The target is a DUF1844 domain-containing protein from unclassified Candidatus Omnitrophota, possibly a single domain of it: MEEKKIPDIWDVNFINFINGLGLECLMALGKLENPVTKKKESDLRQARYVIDTLDMLREKTKGNLAEDEQKILDEMLVYLKMLFVEVNQEGKDTTND

The starting design is an 84-residue helical minibinder: SEEAKEEARRLLEEIVELYARGEYGLPALNYIANVLMKIGFILARGEVTSEELSELKEEVLEEASKRLPPDDVEKIRRYFESVQ

A model of the two together, with the target as the first chain:
């Protein structure tokens, strides 16, 4: 309440690393503007690639993550996979086939 | 729940605080993405409704407008719009 504690975003650690992958996935899902193009565009192949990368990292790190690291990774994957399904359905609904 | 609403408010406020500290660049953007995903997860669990989140966003943006230039407040608003 007296102060807000934002961690050191410049520190090189597991959480800051996977946050970068989360950003890439949100951009690939069209949820955040690409800072280069200044556009929100979806690329579901790219989004899947990033989600699969995060899943691979979860397997490679099994049993070796701190509790907060594991929680952040798990919740990130649940949310990104939910968004993937949502965006994928929207694409099918807007595609005339 | 009241606990989830307070957590969501705290997360929204973290984005404002990054701007107040002048933190920009890729690490700041990475962290903002993480914060937005955490808020999205709270919403997806049904612990906060879309209406409650919208109210929290307005409260946080009003507070931000007292500290930050309008251009920064507008950028923060655009981040808030990515989760709803």

The site combines the target's I6, P7, I9 and W10 loop with a helical surface that includes N19, L23, M76 and Y79. The binder's first helix meets the loop, while its second runs from the loop across the helices. All structures and outcomes here come from prediction, and none from measurement. Substitutions are always made in the best binder so far, called the incumbent.

## Trial 1: positions 17, 28, 29

Problem: What follows from E17->M in helix 1, with A28->Q and L29->M in helix 2?

Solution: Predicted affinity decreases sharply, so the starting design stays. E17 lies against target I6, while A28 and L29 only graze the target. The variant cannot be placed reliably, which leaves the cause open.

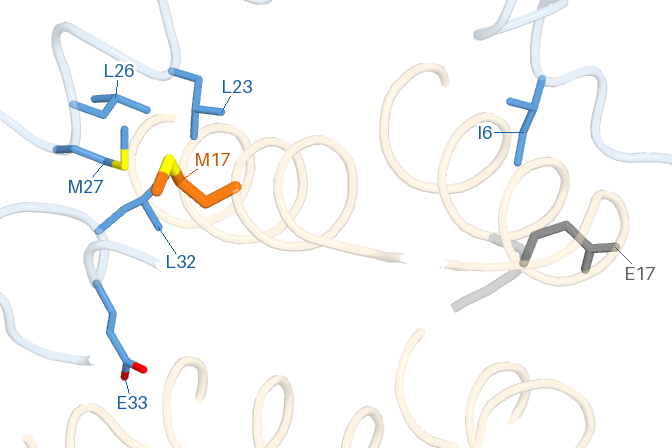
E17->M overlaid on the earlier pose near target I6 and L23, with the old side chain gray, the new one orange and the target blue. Only one of the repeated predictions is pictured each time, with dashes for its possible hydrogen bonds; the text follows the consensus of the predictions, so the two can differ.

## Trial 2: positions 24, 26, 41

Problem: How does the loop substitution Y24->K fare with L26->V and F41->E in helix 2?

Solution: It ranks far worse, with no dependable binding geometry. Y24 and L26 are peripheral, but F41 rests on target E75 and V78. Glutamate there would trade a hydrophobic ring for a negative charge beside another, a plausible penalty.

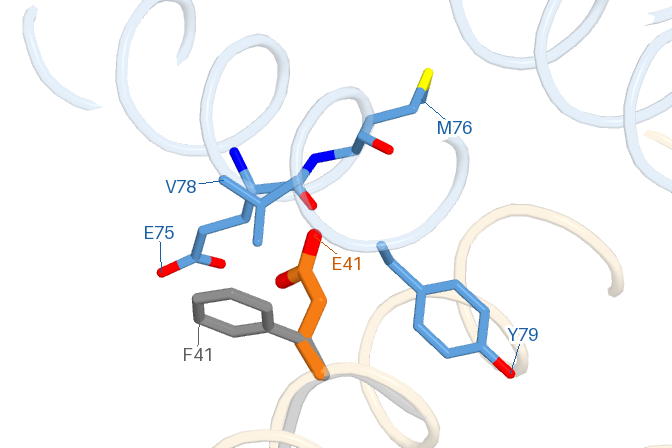
F41->E overlaid on the earlier pose, with target E75, V78 and Y79.

## Trial 3: positions 17, 31, 40

Problem: What if E17->M comes with Y31->L and G40->M in helix 2?

Solution: Predicted binding is greatly reduced, and the variant's placement is uncertain. Y31 covers target I6, P7 and I9, which leucine may do less well. Methionine could also crowd target Y79, which G40 just brushes.

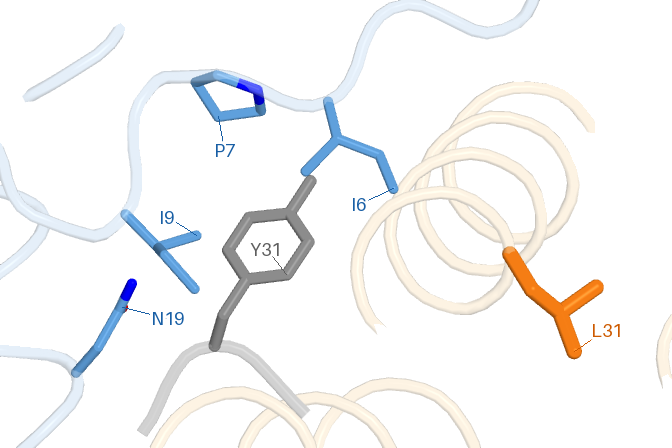
Y31->L overlaid on the earlier pose, with target I6, P7 and I9.

## Trial 4: positions 26, 42, 44

Problem: What do L26->Q, I42->M and A44->K, all in helix 2, do together?

Solution: Predicted affinity increases greatly, and this becomes the incumbent. A44 reaches only target M82. Lysine lays its carbon chain against target Y79 and M82 and forms a salt bridge with target E86, while binder F41 also gains target Y79. Positions 26 and 42 have little or no contact before or after, so lysine is the likeliest contributor, though it is not tested alone.

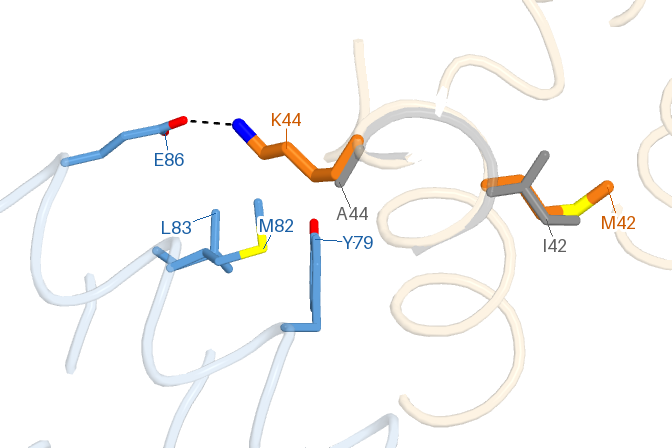
A44->K and I42->M, with target Y79, M82 and E86.

## Trial 5: positions 17, 41, 44

Problem: Where do E17->D, F41->H and K44->Q leave the design?

Solution: It ranks lower, and the incumbent stays. The shorter D17 hardly reaches target I6. H41 keeps target E75 but loses V78 and Y79. Q44 retains lysine's packing but, being neutral, gives up the bridge to target E86. Each loss could contribute.

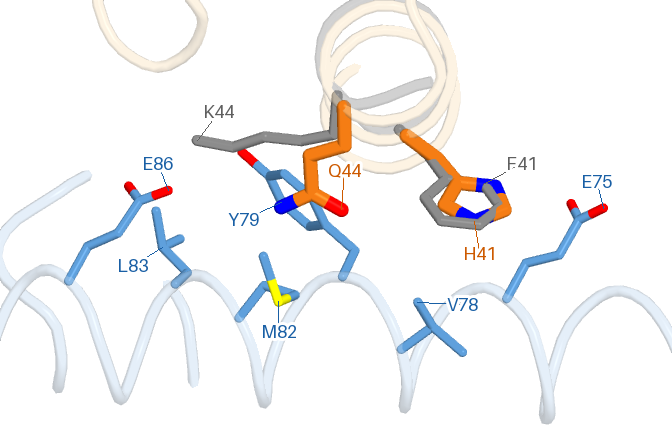
K44->Q and F41->H, with target E75, V78, Y79 and E86.

## Trial 6: positions 12, 13

Problem: What is the effect of L12->M and E13->L in helix 1?

Solution: The pair comes out ahead in the prediction and is carried forward. E13's salt bridge to target K4 disappears, neither new residue makes lasting contact, and binder Y79 leaves target L32. These contacts do not explain the gain, but the bridge appears dispensable.

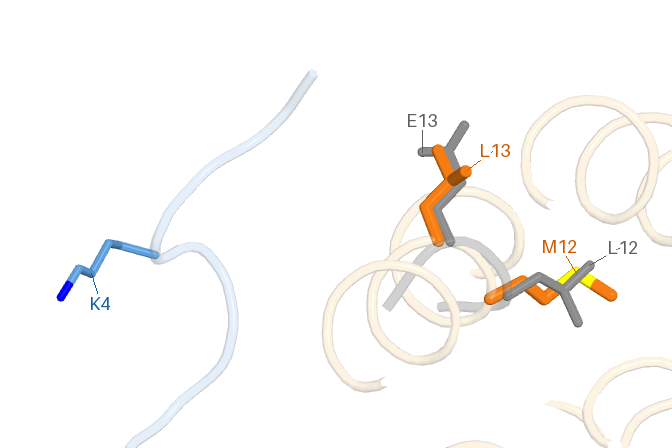
E13->L and L12->M, with target K4.

## Trial 7: positions 30, 82

Problem: How does N30->L in helix 2 combine with S82->W in helix 4?

Solution: The variant ranks far lower and has no trustworthy placement. N30 sits against target N19 and G20, where leucine would remove a polar group. Tryptophan adds bulk where S82 skims target K31 and L32. Either might be responsible.

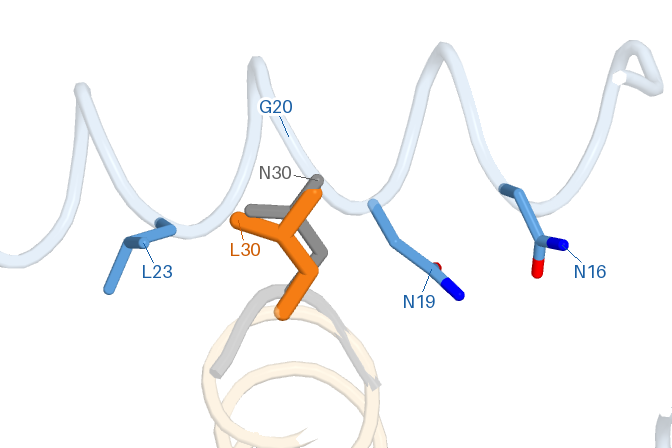
N30->L, with target N16, N19, G20 and L23.

## Trial 8: positions 23, 44

Problem: What happens when the loop substitution E23->Q accompanies K44->Q?

Solution: Predicted binding is reduced, and the incumbent holds. Q23 stays on target I9 but loses glutamate's hydrogen bond to target W10. Q44 again lacks the bridge to target E86, and binder F41 slips off target Y79. The repeated decline with Q44 suggests that the positive charge matters, although other substitutions accompany it both times.

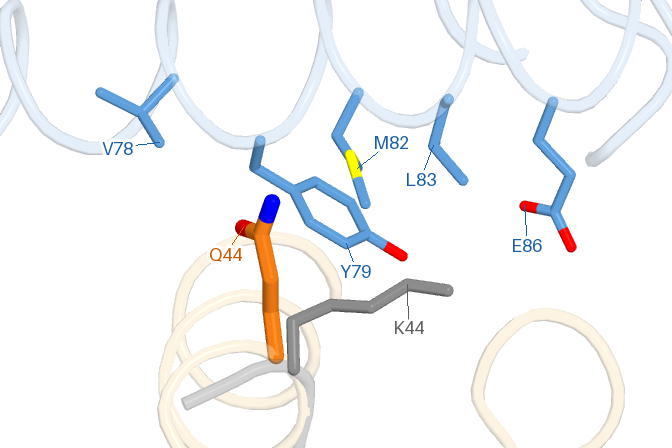
K44->Q, with target Y79, M82 and E86.

## Trial 9: positions 28, 31, 37

Problem: What comes of A28->K, Y31->F and M37->F along helix 2?

Solution: The design falls far behind in the prediction. K28 remains marginal, and F31, lacking the hydroxyl, keeps target P7 and I9 but loses I6. F37 retains methionine's neighbours, target G22, L26, M76, Y79 and L80, though a rigid ring may fit them less well. Elsewhere, binder L36 loses target L32, while binder Y79 regains it and binder Y24 gains target W10.

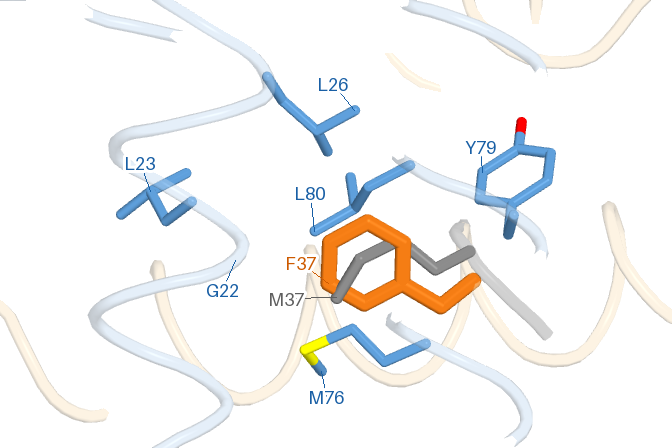
M37->F, with target G22, L26, M76, Y79 and L80.

## Trial 10: positions 31, 34

Problem: How do Y31->M and N34->D, a helical turn apart, perform?

Solution: They rank much worse, and no convincing complex emerges. Methionine removes the ring lying on the target's I6, P7 and I9. Aspartate brings a charge against target N19, where partial burial could be costly.

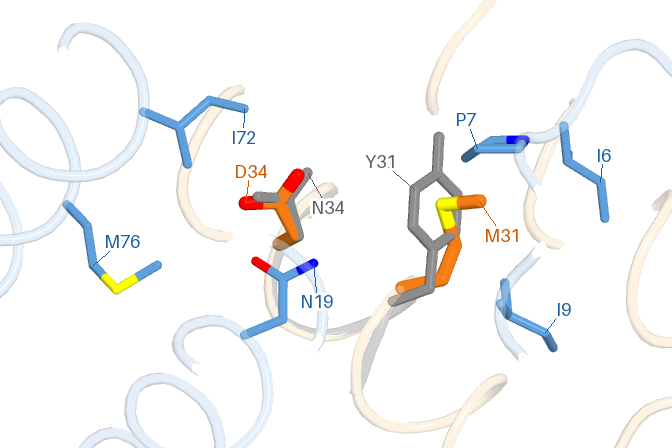
Y31->M and N34->D overlaid on the earlier pose, with target I6, P7, I9 and N19.

## Trial 11: positions 14, 31, 34

Problem: What does E14->P in helix 1 do alongside Y31->F and N34->L?

Solution: Predicted affinity decreases steeply, and the binding mode is unresolved. E14 and Y31 both touch target I6, and proline may distort helix 1 there because it lacks a backbone amide hydrogen. Leucine also removes the polar group facing target N19.

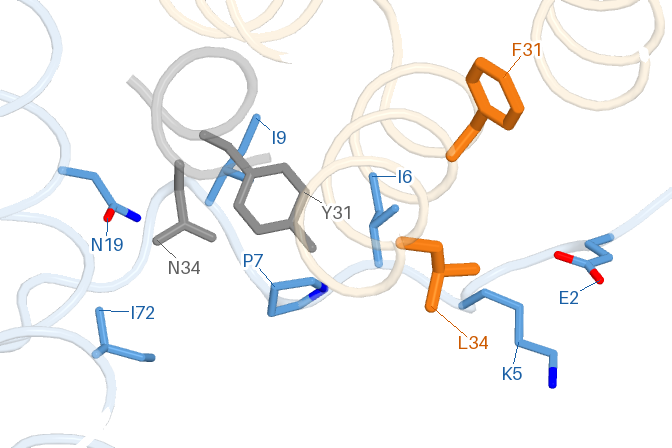
N34->L and Y31->F overlaid on the earlier pose, with target I6, P7, I9 and N19.

## Trial 12: positions 18, 21, 41

Problem: What about L18->R and R21->K in helix 1, with F41->P?

Solution: This ranks far below the incumbent, without a reliable placement. R21 has no stable contact to lose, but L18->R puts charge against hydrophobic target I6. Proline removes the ring resting on target E75, V78 and Y79 and may bend helix 2.

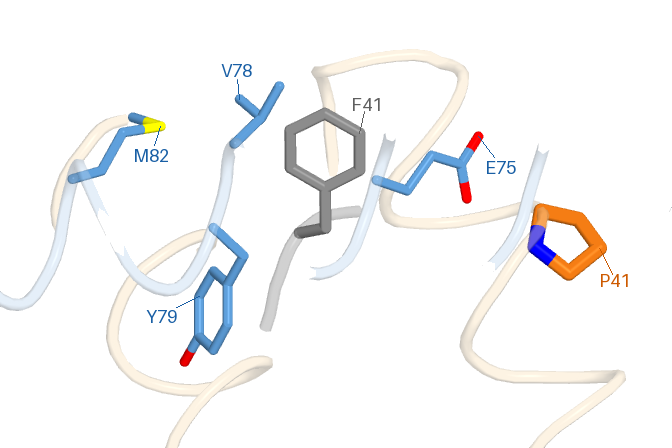
F41->P overlaid on the earlier pose, with target E75, V78 and Y79.

## Trial 13: positions 30, 34, 41

Problem: How do N30->R, N34->Y and F41->L fare on the same face of helix 2?

Solution: Predicted binding is improved, making this the incumbent. R30 keeps target N19 and G20, while the larger Y34 extends from target N19 to I72. L41 holds target E75 and Y79 but releases V78. Binder K38 now forms a salt bridge with target E75, despite nearing the like charge of target K71, and binder E23 loses its hydrogen bond to target W10. The added packing and bridge may outweigh these costs.

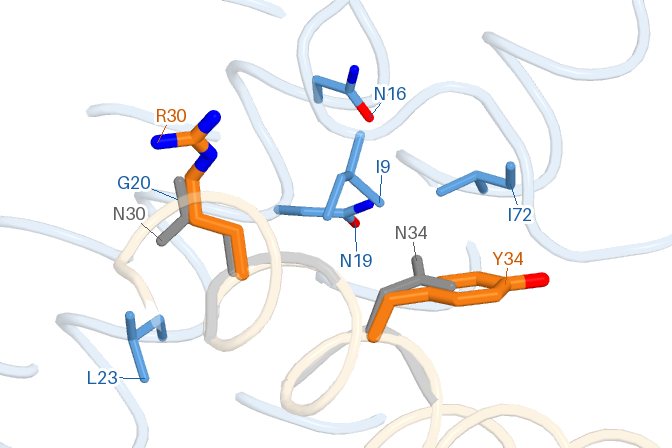
N30->R and N34->Y, with target N19, G20 and I72.

## Trial 14: positions 29, 34, 38

Problem: What results from L29->F, Y34->N and K38->N in helix 2?

Solution: The variant ranks far worse and is set aside. F29 spreads from target L23 onto M27 and P35, and N34 hydrogen-bonds to target N19. However, position 34 loses target I72, and N38 gives up the bridge to target E75 along with the close approach to K71. The losses may dominate, or F29 may fit poorly.

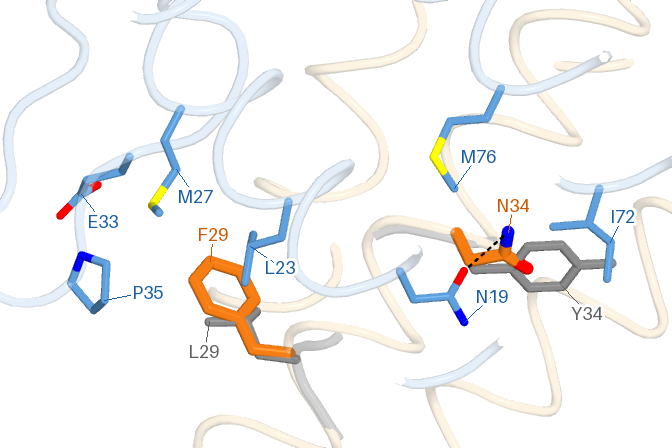
L29->F and Y34->N, with target N19, L23, M27, P35 and I72.

## Trial 15: positions 31, 41

Problem: What happens with Y31->F and L41->P?

Solution: Predicted binding is heavily reduced, and the variant's position is unclear. Proline again threatens helix 2, here where leucine meets target E75 and Y79. The hydroxyl lost beside target I6, P7 and I9 may matter too, but the effects cannot be separated.

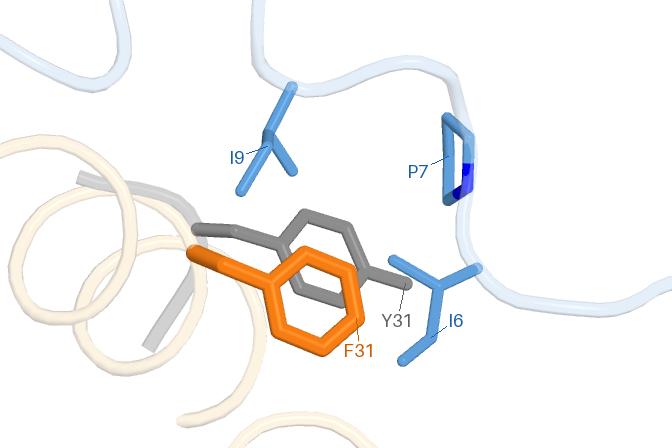
Y31->F overlaid on the earlier pose, with target I6, P7 and I9.

## Trial 16: positions 21, 26, 37

Problem: How does R21->F in helix 1 fare with Q26->E and M37->L in helix 2?

Solution: It comes out behind in the prediction, so the incumbent remains. F21 settles onto target I6 as binder E14 leaves it, E26 loses a faint contact with target L23, and binder Y79 regains target L32. L37 touches the same residues as methionine. Its branched shape may fit less well, but the contacts offer no clear explanation.

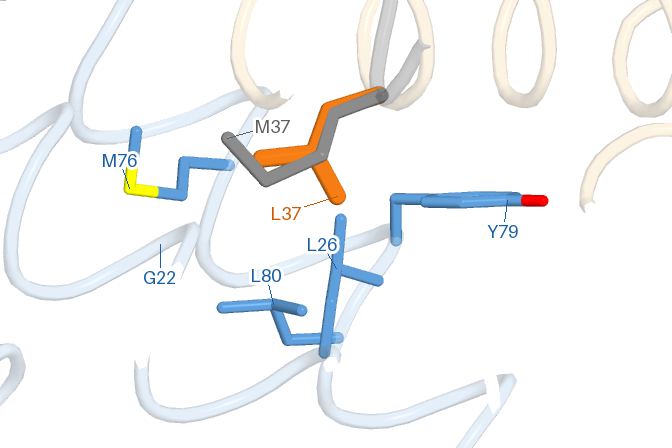
M37->L, with target G22, L26, M76, Y79 and L80.

## The resulting design

The best design comes from trial 13 and carries L12->M, E13->L, L26->Q, N30->R, N34->Y, F41->L, I42->M and A44->K. It ranks far above the start, and its interface is predicted with confidence.

Its sequence is: SEEAKEEARRLMLEIVELYARGEYGQPALRYIAYVLMKIGLMLKRGEVTSEELSELKEEVLEEASKRLPPDDVEKIRRYFESVQ

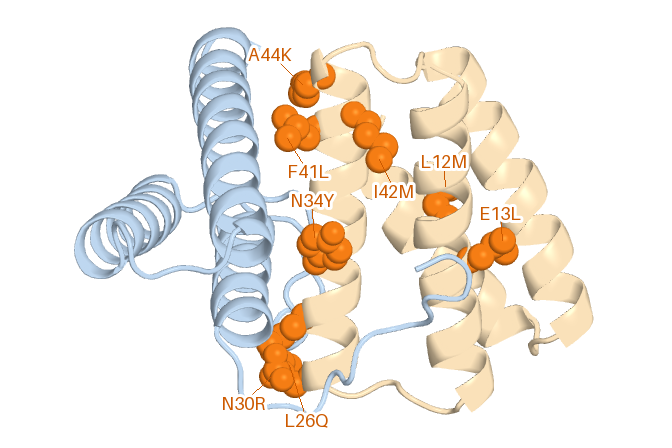
The final complex, with the target pale blue, the binder pale orange and side chains that differ from the start as orange spheres.

## What this target wants

The predictions favor a binder whose second helix spans the site, though every lesson rests on grouped substitutions. Flexible, hydrophobic M37 sits among target G22, L26, M76, Y79 and L80. Y31 covers target I6, P7 and I9, supported by binder E14, E17, L18, E23 and P27. Every variant replacing M37 or Y31 ranks lower.

Beside target N19, the favored pair is R30 and Y34, large side chains with polar tips, with the tyrosine also reaching target I72. Position 41 suits a hydrophobic residue, leucine or phenylalanine, against target Y79. Positive side chains complement the target's acids: K44 pairs with target E86, and K38 and R45 with target E75.

The predictions disfavor combinations that put proline in the contacting helices, place acids at positions 34 or 41, or neutralize K38 or K44.